# Nanobody side chains on an Hsp20-type chaperone: what each replacement does

The surface to think about here is a mixed one. The target is an Hsp20-type molecular chaperone from Halobacteria, and the nanobody covers strand residues Ala40, Glu41, Arg43, Glu52, Ala53, Arg54, Phe73, Leu74 and Asp75, plus loop residues around Pro12, Thr39 and Glu68 to Leu72. So there is a lot of acid, an exposed arginine (Arg54), and an aromatic ring (Phe73) in the middle.

All structures and binding effects below are computed predictions, not measurements, and whether any of these designs really binds is unknown.

Target sequence: MSALRDALSDLPDAVFADLLESETSYLLVLDLPGVTAETAELRVEKGRLVVEARRDKRLPAEFDYVREERPLFLDAEVPLPPDAVADEAEASMERGTLEIRLPKREAASERTIPITTGDEDA

Starting nanobody: QVQLVESGGGLVQPGGSLRLSCVDSRSISGRYFRNWYRQAPGKERELVAALFSSGKAIYADSVKGRFTISRDNAKNTVYLQMRDLKPEDTAVYYCNLEFPRRSGGDPWGQGTQVTVSS

Numbering simply runs along each chain, so it is not a standard antibody scheme. In the starting model, the binder's CDR1 and CDR2 sit mainly over the target's Glu41, Glu52, Arg54 and Phe73, while CDR3 reaches Glu68 to Asp75. Each step below is compared with the baseline, meaning the best predicted design so far.

## Step 1: S103H

Ser103 is in the binder's CDR3. Its side chain hydrogen-bonds to the backbone of the target's Glu68, and it packs against Glu68 and Glu69. The replacement brings in a larger, ring-shaped side chain.

Per the run, S103H appears to be neutral for predicted binding, so the baseline stays as it is. His103 rests on Glu69 only. Its larger surface may roughly make up for the lost hydrogen bond.

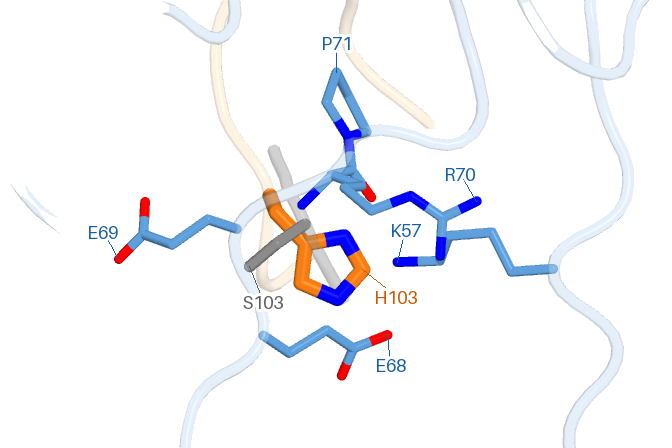
Close-up of S103H, with the old side chain in gray, the new one in orange and target residues Lys57, Glu68, Glu69, Arg70 and Pro71 in blue. Only one of the repeated predictions is pictured each time, with dashes for its possible hydrogen bonds; the text counts only contacts that most of the models share.

## Step 2: F99Y/P100F

Both positions are in CDR3. Phe99 only grazes the target's Phe73, while Pro100 packs against Phe73 and Asp75. The pair adds a hydroxyl at 99 and swaps a compact ring for a large aromatic one at 100.

In the F99Y/P100F variant, the predicted bond with the target is weaker than in the baseline, which is kept. The model does not place either new side chain with confidence. Losing proline's compact, rigid shape may contribute, but the two changes are not separated.

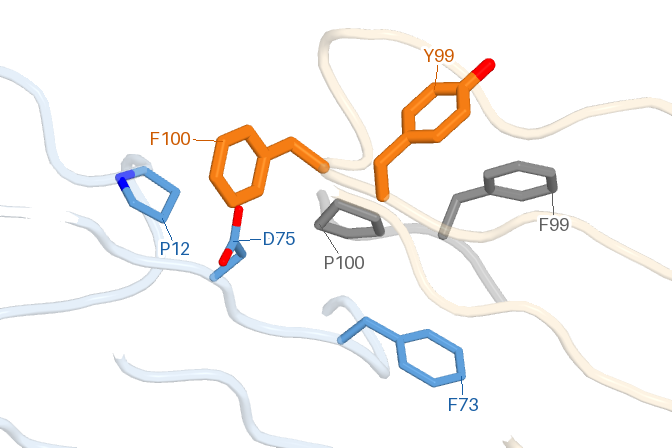
Close-up of F99Y/P100F with target residues Pro12, Phe73 and Asp75.

## Step 3: F33L/F99I/R102Y

Phe33, in CDR1, packs on the target's Ala53, Arg54 and Phe73. In CDR3, Phe99 touches Phe73 lightly and Arg102 makes slight contact with Pro71 and Leu72. Two aromatic rings become aliphatic, and an arginine becomes a tyrosine.

Change: F33L/F99I/R102Y. Predicted verdict: destabilizing for binding, and the baseline holds. None of the three new side chains settles into a reliable position. Loss of aromatic surface facing Phe73 is a plausible cause, though the blame cannot be divided among the three.

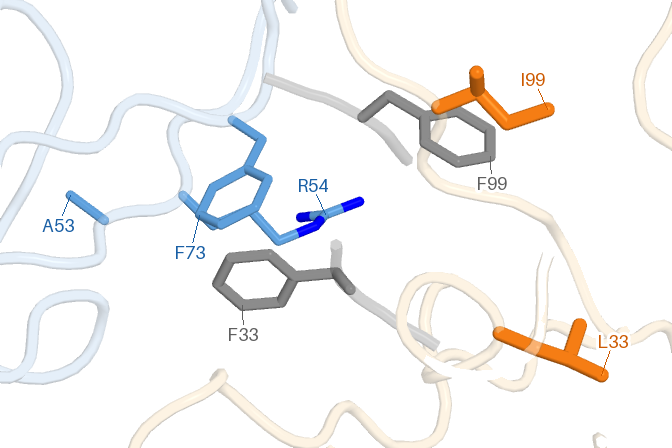
Close-up of F33L and F99I, the variant laid onto the earlier design's pose, with target residues Ala53, Arg54 and Phe73.

## Step 4: S53T/R101N

Ser53, in CDR2, hydrogen-bonds to the target's Glu52, partly through its own backbone. Arg101, in CDR3, forms a salt bridge with Asp75. The replacements add a methyl group at 53 and trade a long charged side chain for a short neutral amide at 101.

Per the run, S53T/R101N appears to boost predicted binding, and it becomes the new baseline. Thr53 keeps the bonds to Glu52. Asn101 gives up the salt bridge but packs on Pro12 and Asp75, pairs backbone to backbone with Phe73, and uses its side chain to hydrogen-bond to the backbone of Asp75. Nearby, the binder's Arg31 now packs on Asp75, while Phe33 lets go of Ala53. The new polar contacts at 101 may outweigh the lost charge pairing, but the two replacements are tested only together.

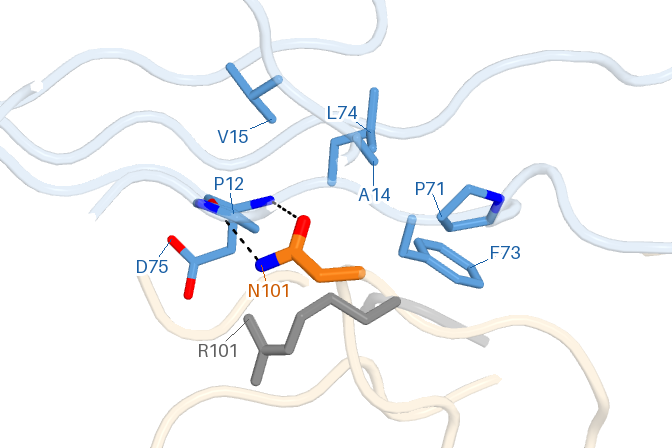
Close-up of R101N with target residues Pro12, Ala14, Val15, Pro71, Phe73, Leu74 and Asp75.

## Step 5: P100T/R102N

These CDR3 positions flank the new Asn101. Pro100 packs on the target's Phe73 and Asp75, and Arg102 lightly meets Pro71 and Leu72. Both replacements are smaller polar side chains.

In the P100T/R102N variant, the predicted bond with the target is weaker than in the baseline, which is retained. Neither Thr100 nor Asn102 has a dependable placement. Threonine is compact but lacks proline's rigidity, which may matter here; the part played by 102 stays open.

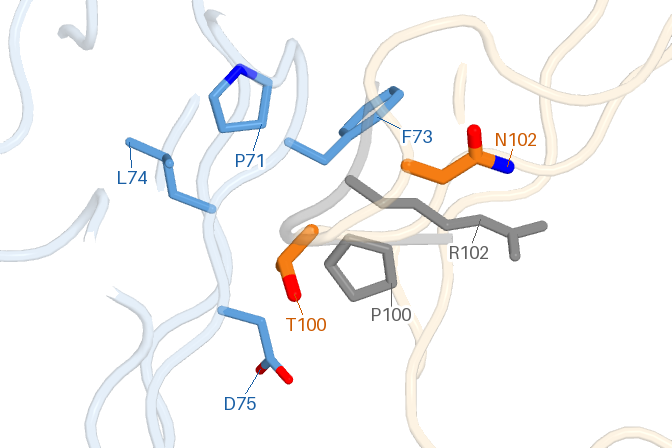
Close-up of P100T/R102N with target residues Pro71, Phe73, Leu74 and Asp75.

## Step 6: F52L/S103I

Phe52, in CDR2, spreads over the target's Thr39, Ala40, Glu41 and Glu52. Ser103 has the Glu68 and Glu69 contacts described in step 1. Both replacements are aliphatic.

Change: F52L/S103I. Predicted verdict: neutral for binding, so neither is carried forward. Leu52 packs on Glu52 and Phe73, and Ile103 on Glu68, Glu69 and Arg70. Elsewhere in the binder, Asn35 gains packing on Phe73 and Lys56 a hydrogen bond to the backbone of Ala37, while Arg31 loses its packing on Val50 and Glu52, and Pro100 its packing on Phe73. These gains and losses may roughly cancel.

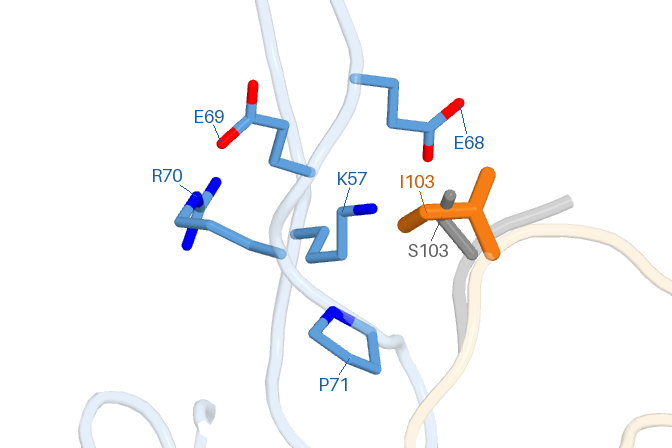
Close-up of S103I with target residues Lys57, Glu68, Glu69, Arg70 and Pro71.

## Step 7: N101L/R102Q

Asn101 now carries the contacts gained in step 4: packing on the target's Pro12 and Asp75, and hydrogen bonds with Phe73 and Asp75. Arg102 still has only slight contact with Pro71 and Leu72. Leucine removes the amide at 101, and glutamine removes the charge at 102.

Per the run, N101L/R102Q appears to compromise predicted binding by a large margin, and the baseline stands. Neither side chain is placed with confidence. Leucine cannot form the side-chain hydrogen bond that asparagine makes, which probably hurts, although R102Q may share the blame.

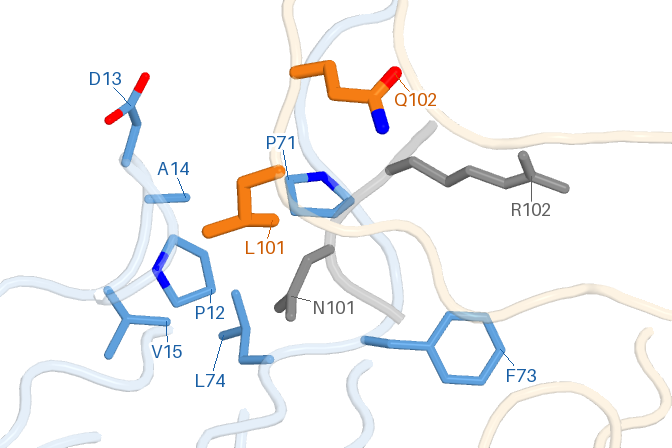
Close-up of N101L/R102Q with target residues Pro12, Asp13, Ala14, Val15, Pro71, Phe73 and Leu74.

## Step 8: F52Y/P100L/N101Q

Phe52 covers the target's Thr39, Ala40, Glu41 and Glu52, Pro100 packs on Phe73 and Asp75, and Asn101 keeps its bonds to Phe73 and Asp75. The changes add a hydroxyl at 52, a flexible aliphatic chain at 100, and a longer amide at 101.

In the F52Y/P100L/N101Q variant, the predicted bond is far weaker than in the baseline, which remains. No new side chain has a trustworthy position. Glutamine keeps the amide but is longer, so it may not reproduce asparagine's contacts; still, three changes at once leave the cause unresolved.

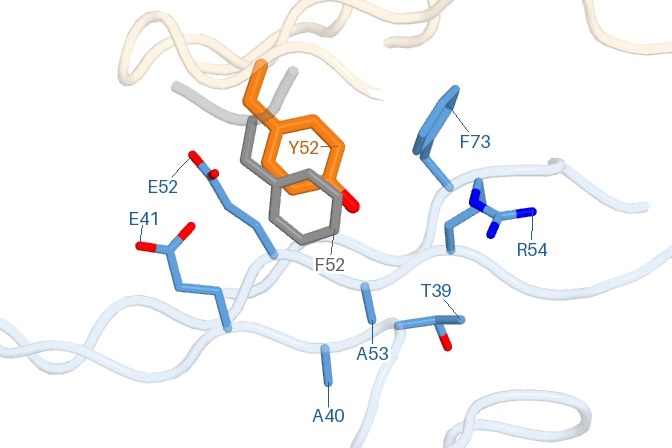
Close-up of F52Y with target residues Thr39, Ala40, Glu41, Glu52, Ala53, Arg54 and Phe73.

## Step 9: R34V/K56F/S103H

Arg34, in CDR1, has no steady contact with the target. Lys56, in CDR2, hydrogen-bonds through its side chain to the backbone of the target's Glu38 and Ala40 and packs on Glu41. Ser103 still sits at Glu68 and Glu69. The set removes two positive charges and brings back the histidine from step 1.

Change: R34V/K56F/S103H. Predicted verdict: stabilizing for binding, and all three go into the new baseline. Val34 still touches nothing on the target, Phe56 packs on Glu41, and His103 packs on both Glu68 and Glu69. Arg31 exchanges its packing on Val50, Glu52 and Asp75 for a salt bridge with Glu52, and Asn35 gains a hydrogen bond to Arg54 and packing on Phe73. Those gains at Asn35 may help, but the contacts do not show which replacement matters.

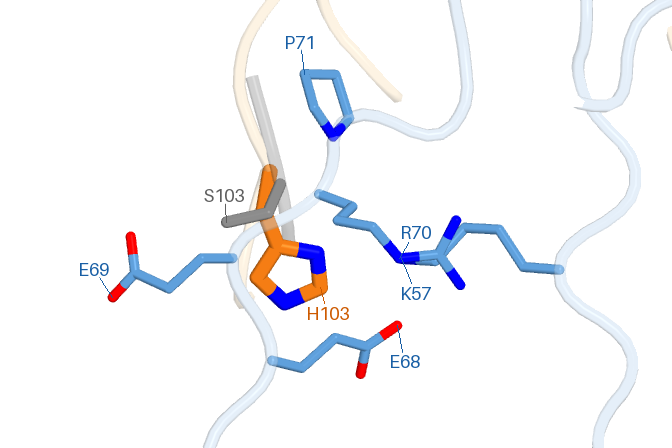
Close-up of S103H with target residues Lys57, Glu68, Glu69, Arg70 and Pro71.

## Step 10: R31K/A50K/S54T

Arg31, in CDR1, forms salt bridges with the target's Glu52 and Asp75. In CDR2, Ala50 lies lightly against Arg54 and Phe73, and Ser54 hydrogen-bonds to Glu41. Charge is kept at 31, a long charged chain appears at 50, and a methyl group is added at 54.

Per the run, R31K/A50K/S54T appears to compromise predicted binding severely, and the baseline is unchanged. The model is unsure where all three side chains go. Lysine is far bulkier than alanine beside Arg54 and Phe73, a likely source of trouble, but the step does not isolate it.

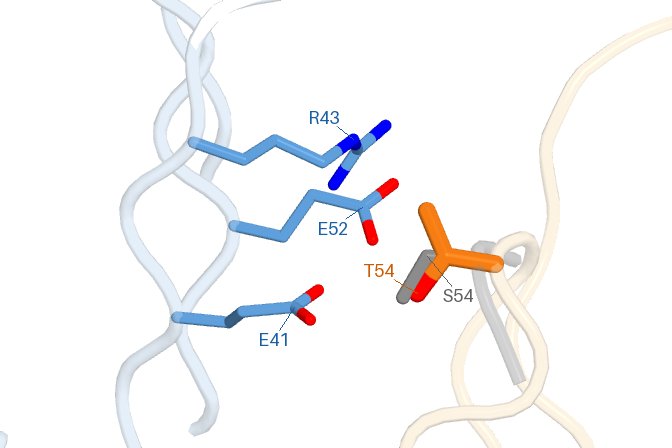
Close-up of S54T, the variant laid onto the earlier design's pose, with target residues Glu41, Arg43 and Glu52.

## Step 11: F52S/T53R

Phe52 now packs across the target's Thr39, Glu41, Glu52, Ala53, Arg54 and Phe73. Its neighbor Thr53 hydrogen-bonds to Glu52 and packs on it. The pair replaces a large ring with a small polar group and adds a long positive chain.

In the F52S/T53R variant, the predicted bond is far weaker than in the baseline, which stays. Ser52 keeps just a hydrogen bond to Glu52, and Arg53 finds no steady partner. Arg31 gains a salt bridge with Glu77 and Phe56 packs on Thr39, but Phe33 leaves Glu52, Asn35 leaves Phe73, and Ser54 shifts its hydrogen bond from Glu41 to Glu52. The loss of Phe52's broad packing is the likeliest reason, with T53R possibly adding to it.

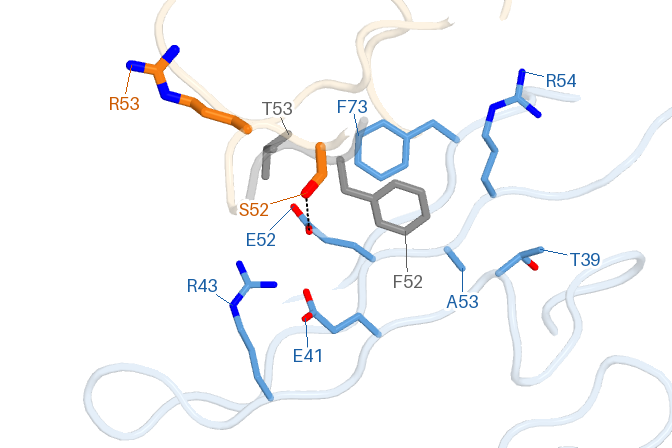
Close-up of F52S/T53R with target residues Thr39, Glu41, Arg43, Glu52, Ala53, Arg54 and Phe73.

## Step 12: R31L/F33Y

Arg31 has its salt bridges with the target's Glu52 and Asp75, and Phe33 packs on Glu52 and Phe73. Leucine drops the charge at 31, while tyrosine keeps the ring at 33 and adds a hydroxyl.

Change: R31L/F33Y. Predicted verdict: neutral for binding, so the baseline is kept. Leu31 makes no steady contact. Tyr33 hydrogen-bonds to Glu52 and Asp75 and packs on both as well as on Phe73. Asn101 packs on Asp75 but loses a hydrogen bond to it, and Thr53 no longer packs on Glu52. Tyrosine's new polar contacts may offset the lost salt bridges.

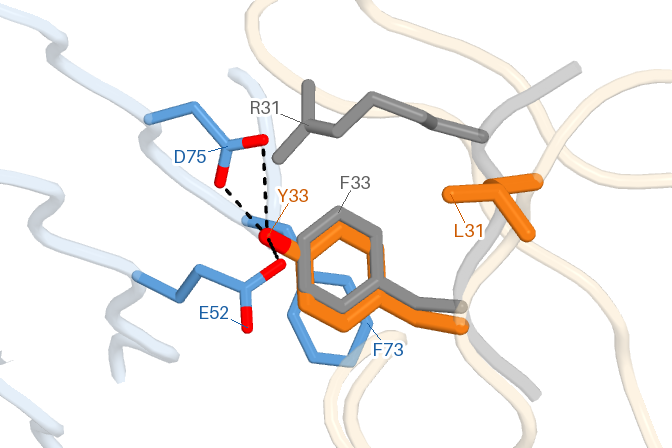
Close-up of R31L/F33Y with target residues Glu52, Phe73 and Asp75.

## Step 13: A50L

Ala50 only skims the target's Arg54 and Phe73. Leucine offers more hydrophobic surface at the same spot.

Per the run, A50L appears to compromise predicted binding by a wide margin, and the baseline holds. Leu50 does pack on Arg54 and Phe73, and Thr53 gains a backbone hydrogen bond to Glu52. However, Phe52 loses Thr39 and Arg54, and Ile58 loses Arg54. The extra bulk probably disturbs these neighbors, costing more than it adds.

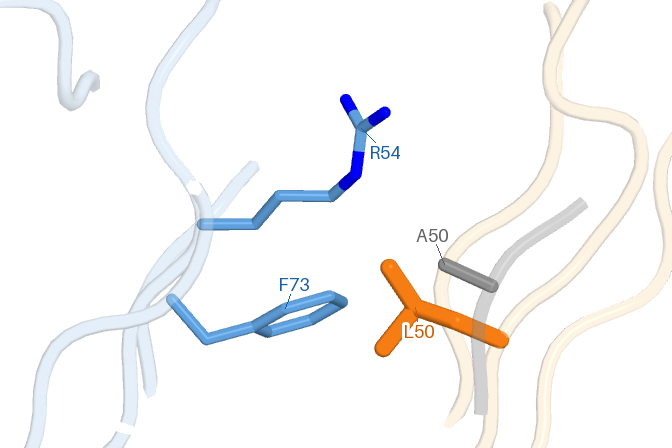
Close-up of A50L with target residues Arg54 and Phe73.

## Step 14: G104Y

Gly104, in CDR3, has no steady contact with the target. Tyrosine puts a large aromatic side chain where there was none.

In the G104Y variant, the predicted bond with the target is stronger than in the baseline, and this replacement is carried forward. Tyr104 does not contact the target steadily either, and Arg31 loses its salt bridge with Glu52. The contacts therefore do not explain the gain.

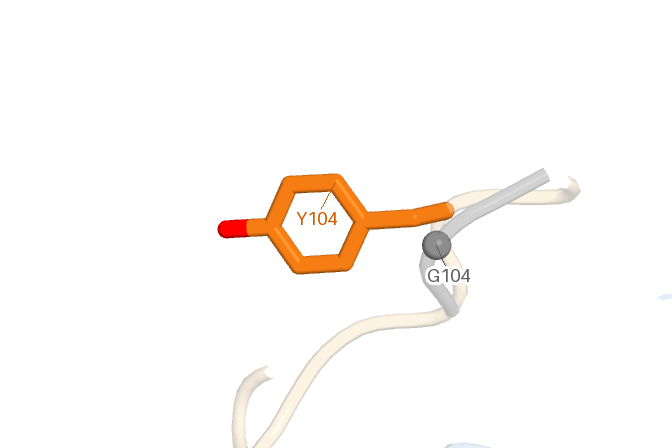
Close-up of G104Y, with no target residue close enough to be drawn.

## Step 15: R31Q

In the current baseline, Arg31 has no steady contact with the target. Glutamine is also polar but carries no charge.

Change: R31Q. Predicted verdict: strongly destabilizing for binding, so Arg31 stays. Gln31 has no steady contact either. Phe33 moves from Glu52 to Asp75, Phe52 loses Thr39 and Glu41, Ser54 gains a hydrogen bond to Glu52, and Phe56 packs on Thr39. Losing positive charge near an acidic surface may contribute, but the contacts at 31 do not account for so large a drop.

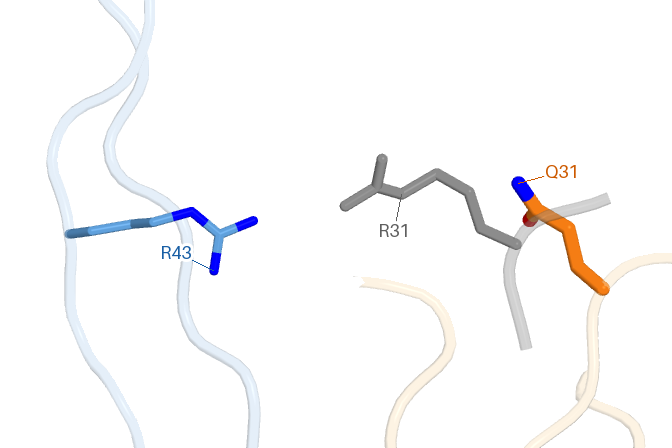
Close-up of R31Q with target residue Arg43.

## Step 16: F56P

Phe56 packs on the target's Glu41. Proline is smaller, not aromatic, and restricts the backbone.

Per the run, F56P appears to compromise predicted binding heavily, and the baseline is retained. Pro56 has no reliable placement. The lost aromatic surface, the stiffer loop, or both may be responsible.

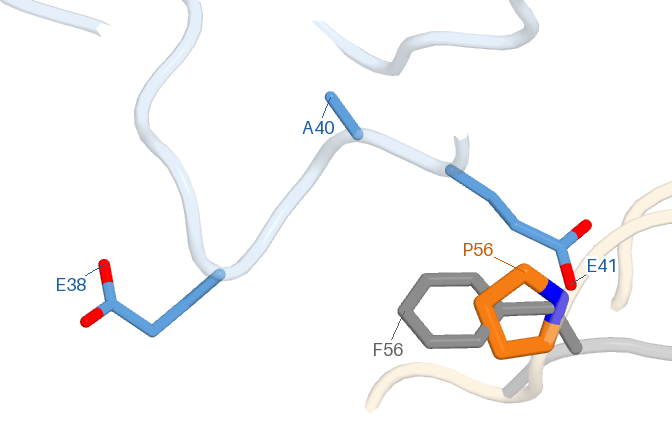
Close-up of F56P, the variant laid onto the earlier design's pose, with target residues Glu38, Glu41 and Ala40.

## The resulting design

The best predicted design is the baseline set at step 14. It carries R34V, S53T, K56F, R101N, S103H and G104Y, and its predicted binding is far better than the starting design's. The modelled interface deserves moderate confidence.

Final nanobody: QVQLVESGGGLVQPGGSLRLSCVDSRSISGRYFVNWYRQAPGKERELVAALFTSGFAIYADSVKGRFTISRDNAKNTVYLQMRDLKPEDTAVYYCNLEFPNRHYGDPWGQGTQVTVSS

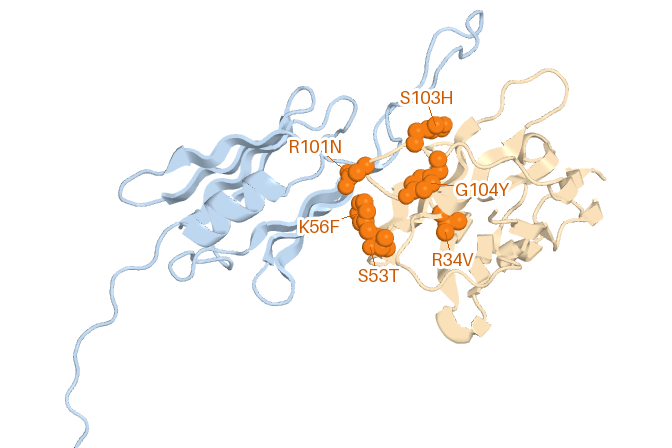
The whole final complex, with the target in pale blue, the binder in pale orange, and the side chains that differ from the start as orange spheres.

## What this target wants from a binder

The predictions favor an aromatic side chain at 33, facing the target's Glu52 and Phe73. Phenylalanine and tyrosine both keep that packing, though tyrosine is tested only alongside R31L. At 52, a broad hydrophobic side chain is favored: phenylalanine covers the most surface, leucine is tolerated in one pairing, and serine comes with a large loss in another.

Close to Glu52, a small hydroxyl residue at 53 suits the site. At 101, a short amide that can bond to the backbone of Asp75 looks best, while leucine and the longer glutamine both appear in much weaker combinations. Proline at 100 is worth keeping, since every combination that replaces it is predicted to be weaker. Position 103, beside Glu68 and Glu69, is forgiving.

The clearest things to avoid, each tested alone, are leucine at 50, where alanine's small size is favored, glutamine at 31, and proline at 56 in place of phenylalanine. Arginine at 31 is best kept unless another change compensates. Finally, G104Y is a reminder that a replacement can improve the prediction without touching the target, and that a contact list will not always say why.